Residue replacements in a minibinder against a Photobacterium DUF406 protein

The target was a DUF406 domain-containing protein from Photobacterium.

Target sequence: MNHFQSYSQLLPCFDCRKNTAEADLGWLTPAMYDSVQQQITAIITGDTAFGDDLTAIITCNSEDARDYLLLNAFGYTEDEVTSSGIDADDLQEIEQEIAASTTALGQVTFEHEIALQACDKCA

Starting binder sequence: PPSEIELQRGFLRFLRYEMAFLEEKLKERGYSEEETEERLFQFFIVLTNMFSEVLEEYRRENQ

All structures and outcomes here were computed rather than measured, with each design judged at its predicted binding interface.

The first design combined Y31->A, in the binder's loop, with I45->N, in its second helix, and was predicted to bind less avidly than the starting sequence. Neither binder could be placed reliably on the target, so no contacts explained the difference. The starting sequence remained the running best.

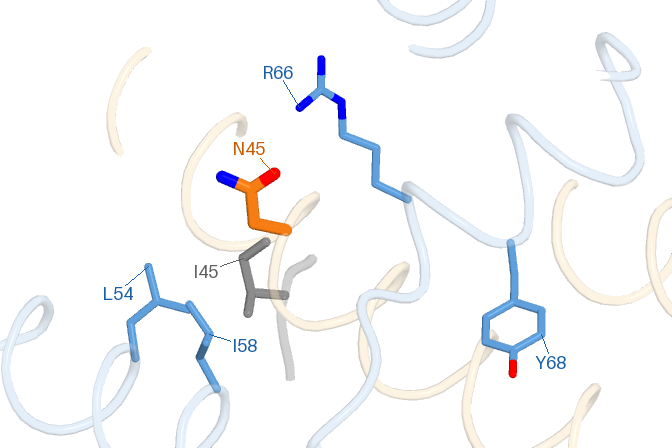
I45->N near target L54, I58 and Y68, with the old side chain gray, the new one orange and target residues blue. Here and below, any dashes link polar atoms that lie close in one sampled model; the description keeps to bonds found in a majority of the models.

L26->Y, in the first helix, left a weaker predicted binder. Tyrosine is bulkier and more polar than leucine, but with the binding position still uncertain, the cause could not be traced. Leucine stayed.

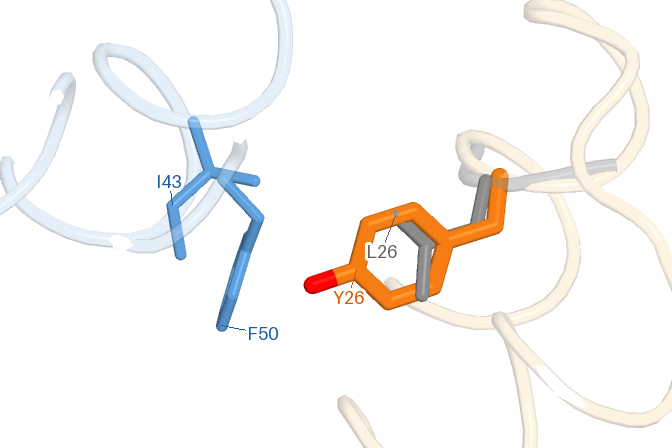
L26->Y near target I43 and F50, with the old binder laid onto the new pose.

With Q8->K in the first helix and F41->N in the second, computed affinity improved over the running best. The binder now took up a well-defined position. Its K8 lay against target F74 and hydrogen-bonded to Y76, while its N41 met target T55 and I58 and hydrogen-bonded to their backbone. An asparagine amide can pair with exposed backbone, which a phenyl ring cannot, although this design did not separate the two replacements. Both were carried forward.

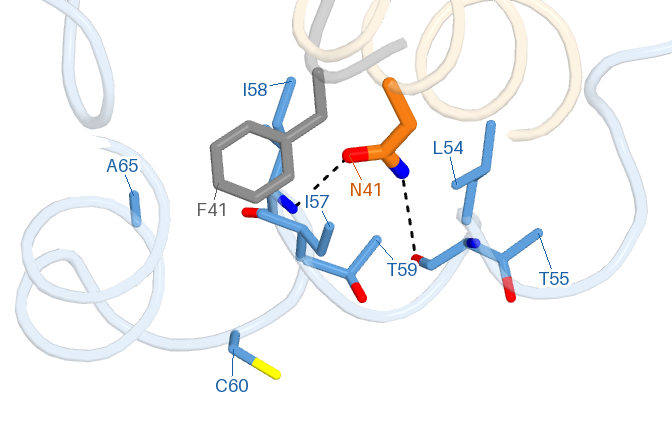
F41->N beside target T55, I57 and I58.

N41->L with F51->Y, both in the second helix, registered a fall in predicted affinity, and the pose became uncertain again. Leucine could not make the side-chain hydrogen bonds of binder N41. Tyrosine added a hydroxyl where binder F51 had rested among target W27, A73 and F74. Either could have been responsible, and neither was kept.

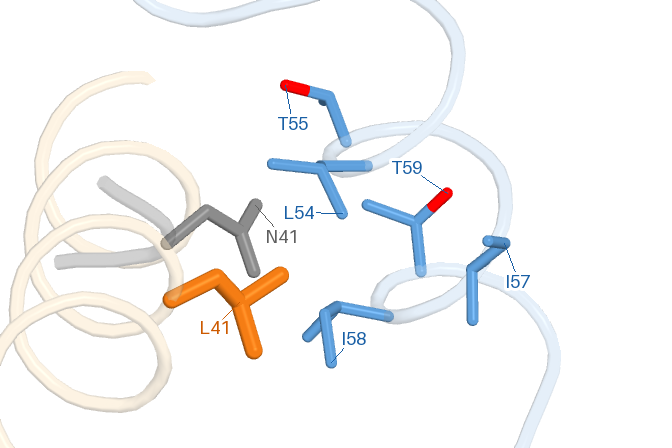
N41->L beside target T55 and I58.

The model suggested that reverting K8->Q made little difference to recognition of the target. Glutamine still touched target F74, and hydrogen-bonded to the backbone of A73 instead of to Y76. Elsewhere, binder R13 and Y17 gained contacts with target E111 while a few others lapsed. This pointed to N41 as the likelier source of the earlier gain. The running best kept K8.

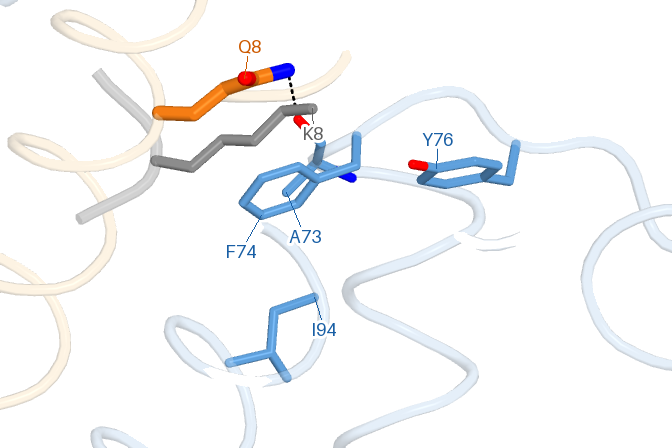
K8->Q among target A73, F74 and Y76.

Carrying L22->Y in the first helix, the binder was severely impaired in predicted binding. Its leucine had nestled against target I43 and I44, whereas the tyrosine variant had no dependable pose. A large ring with a polar tip probably fitted poorly against those two aliphatic side chains. L22 was retained.

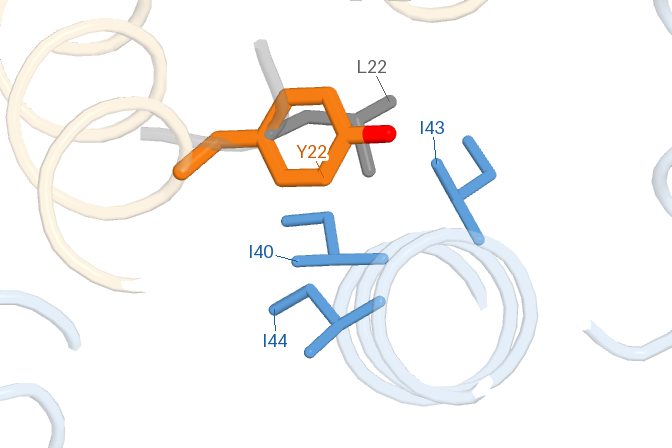
L22->Y facing target I40, I43 and I44.

The G10->S variant, altered in the first helix, was predicted to bind more avidly than the running best. Glycine had only grazed target L25 and W27, but serine formed a hydrogen bond to W27. Serine is also less costly than glycine to hold in a helix. These benefits apparently outweighed several lost contacts, including a salt bridge from binder R13 to target D24. S10 joined the running best.

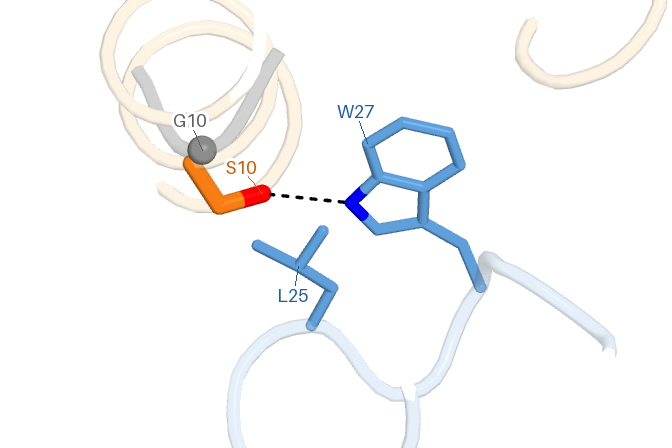
G10->S next to target L25 and W27.

L22->F together with K25->R, both in the first helix, left a much weaker binder in the prediction. Binder L22 and K25 had both leaned on target I44, and the variant could no longer be docked with confidence. Given the tyrosine result, a ring at position 22 was the natural suspect, but the arginine was never tested alone. Both were discarded.

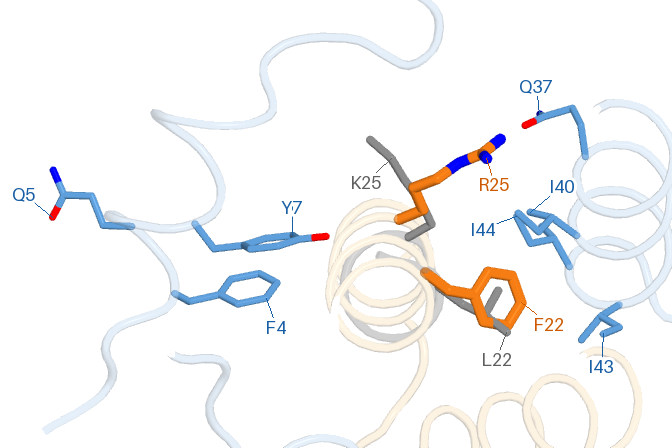
L22->F and K25->R around target I40, I43 and I44.

In silico, affinity rose with E37->M and E38->K in the second helix. The contacts explained little: binder position 37 traded a faint touch on target T59 for one on L105, and position 38 went from no consistent partner to brushing target D52. Swapping a negative charge for a positive one near that aspartate may have helped, but the credit belonged to the pair. Both were kept.

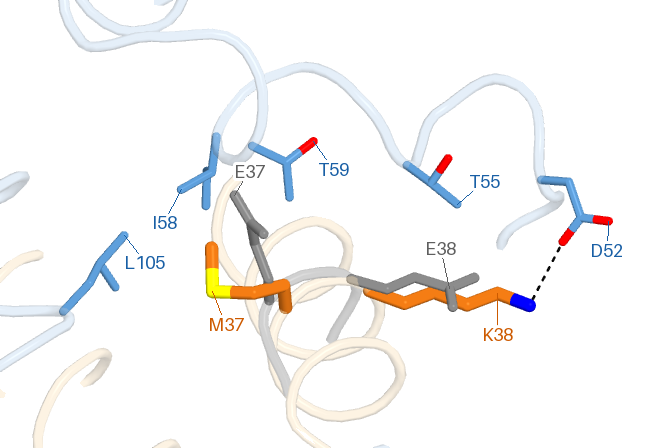
E37->M and E38->K near target D52, T59 and L105.

The design with K8->Q and N41->F came out lower in predicted affinity. Binder Q8 kept contact with target F74. Binder F41 lay against target I57, C60 and A65, but gave up the asparagine's hydrogen bond to the I58 backbone. Since K8->Q alone had been about neutral in an earlier background, that lost bond seemed the likelier cause. The running best was unchanged.

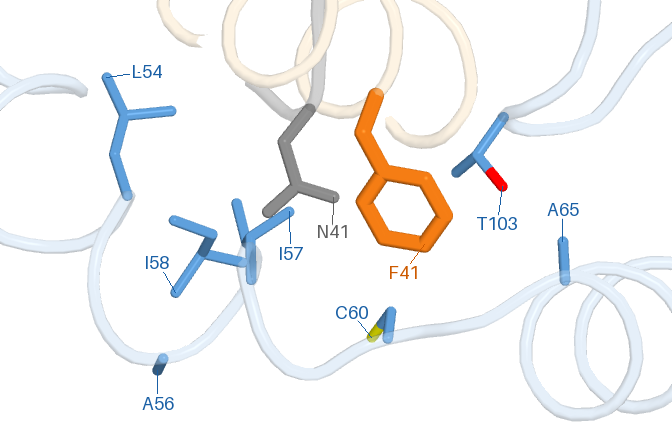
N41->F among target I57, I58, C60 and A65.

According to the model, R9->D in the first helix scarcely affected recognition. Arginine had formed a salt bridge with target E97, while aspartate put a negative charge close to both E93 and E97. That looks unfavorable, but binder K8 traded its hydrogen bond to target Y76 for a salt bridge with D90, which may have compensated. R9 stayed.

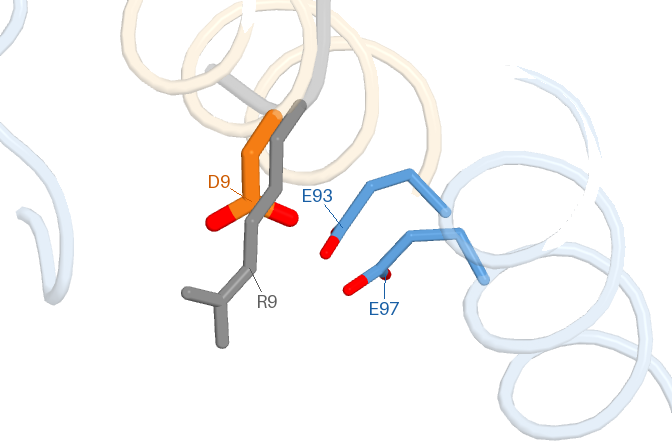
R9->D beside target E93 and E97.

With S10->F and Y31->L, the binder's predicted binding was greatly impaired relative to the running best. Phenylalanine pressed against target D24 and W27 but could not supply serine's hydrogen bond. In the binder's loop, Y31 had hydrogen-bonded to the backbone of target I44, whereas leucine found no lasting partner. Two polar links vanished together, so their separate costs were unknown. Neither replacement was kept.

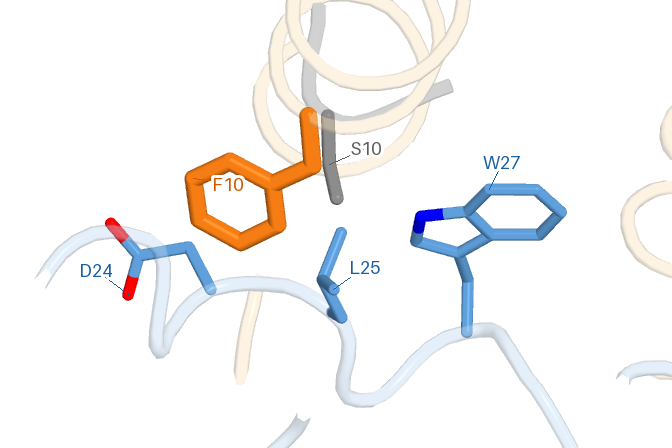
S10->F against target D24 and W27.

The variant with P2->M, near the N-terminus, and V46->D, in the second helix, was expected to bind more avidly than the running best. The local contacts did not show why. Methionine only skimmed target G26 and W27, where proline had had no regular partner, and aspartate touched target Q39 more lightly than valine had. Binder K8 gained the salt bridge with target D90, though that had also appeared with R9->D without a net benefit. Both replacements were carried forward.

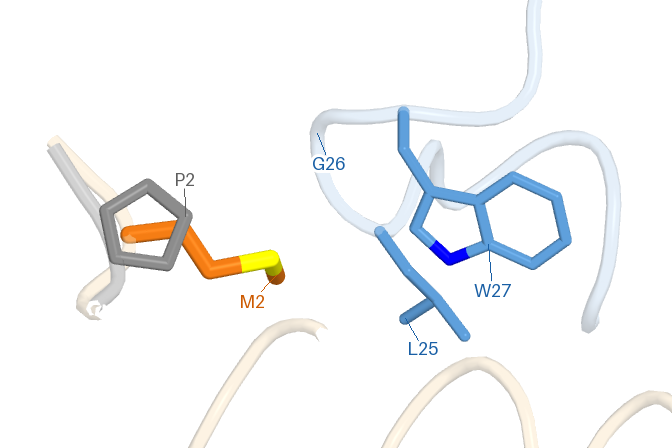
P2->M near target G26 and W27.

L7->E, in the first helix, made for a far weaker predicted binder. Both side chains lay against target W27, so the contact survived while its chemistry changed. A carboxylate is probably a poor substitute for leucine against a largely nonpolar indole ring. Binder K8 also lost its salt bridge with target D90, and contacts gained elsewhere did not make up the difference. L7 was retained.

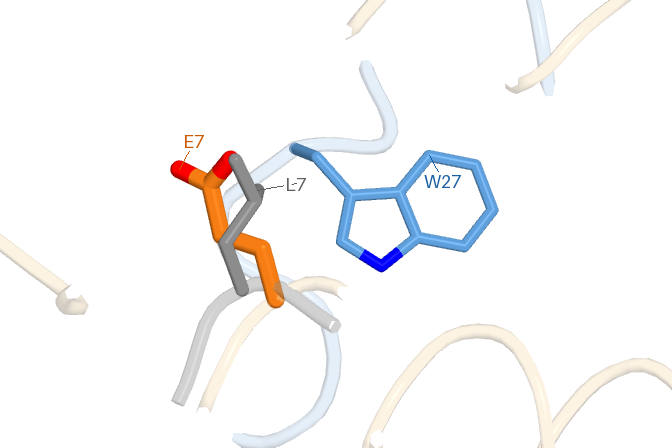
L7->E against target W27.

Computed affinity declined sharply with K8->Q and Y17->R, both in the first helix. Binder Y17 had rested on target I114, while the new arginine sat close to the target's own R17, where the like charges would be expected to repel. Glutamine also removed the salt bridge to target D90, so the earlier tolerance of K8->Q might no longer have applied. Both were dropped.

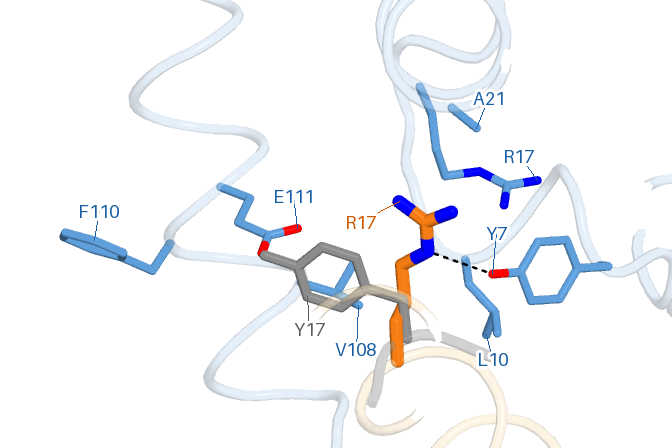
Y17->R near target Y7, R17 and F110.

F14->L with L22->A, again in the first helix, produced a large drop in predicted affinity and left the pose unresolved. Binder F14 had sat among target W27, L28, Y33 and V36, and binder L22 had covered target I43 and I44. Shrinking both plausibly left two hydrophobic patches underfilled, though their shares could not be separated. Neither was adopted.

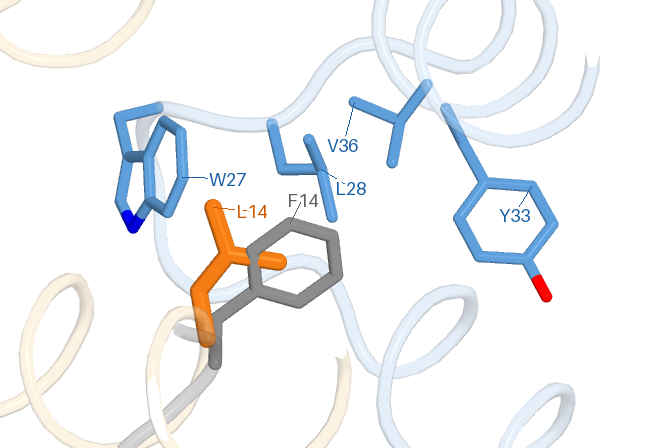
F14->L among target W27, L28, Y33 and V36, with the variant laid onto the earlier design's pose.

The model indicated that K8->Q with A20->P strongly hindered recognition. Proline still touched target Y7, as alanine had, but it lacks a backbone NH and may have distorted the binder's first helix. The pose shifted, binder Q8 had no stable contact, and binder S10 lost its hydrogen bond to target W27. Proline was a plausible culprit but was not tested alone. Both were rejected.

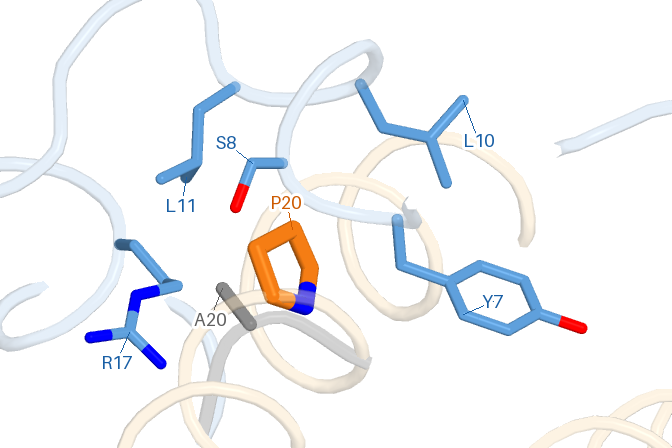
A20->P near target Y7 and L11, with the old binder laid onto the new pose.

The best design overall carried P2->M, Q8->K, G10->S, E37->M, E38->K, F41->N and V46->D. It had a confidently modelled interface and was predicted to bind far better than the starting sequence.

Final binder sequence: PMSEIELKRSFLRFLRYEMAFLEEKLKERGYSEEETMKRLNQFFIDLTNMFSEVLEEYRRENQ

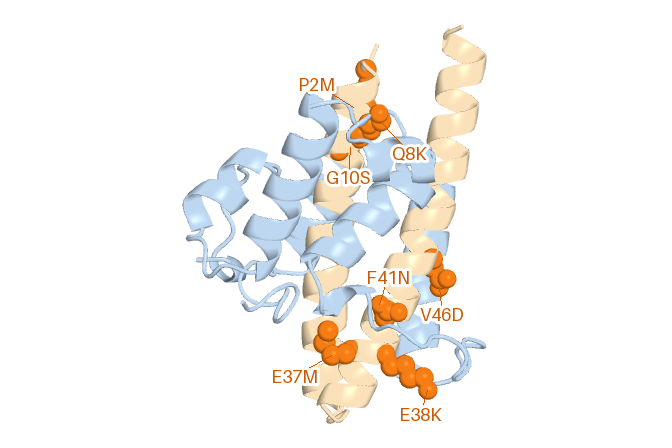
The whole final complex, with the target pale blue, the binder pale orange and side chains that differ from the start as orange spheres.

The predictions favor a binder that covers this target's hydrophobic patches with well-fitted nonpolar side chains. Binder L7 against target W27 and L22 against I43 and I44 had the clearest support, each from a single replacement. Binder F14 beside target W27 and V36, Y17 on I114, and F51 on A73 and F74 also looked worth keeping, although they were changed only in pairs. In the final model, binder F43, F44, I45 and M50 extended the nonpolar face along the second helix.

Among polar contacts, the predictions favor a small hydrogen-bonding residue at binder position 10 for target W27, asparagine at 41 for the backbone around I58 and T59, and, less certainly, tyrosine at 31 for the I44 backbone. Positive side chains complemented the target's acids, with binder K8 at D90, R9 at E93, R13 and R16 at E97, and K38 at D52, though individual changes at 8 and 9 were tolerated. The predictions argue against negative charge at binder position 7 and a ring at 22. On the evidence of paired replacements, they also discourage shrinking 14 and 22, a purely hydrophobic side chain at 41, positive charge near target R17, and proline within the first helix.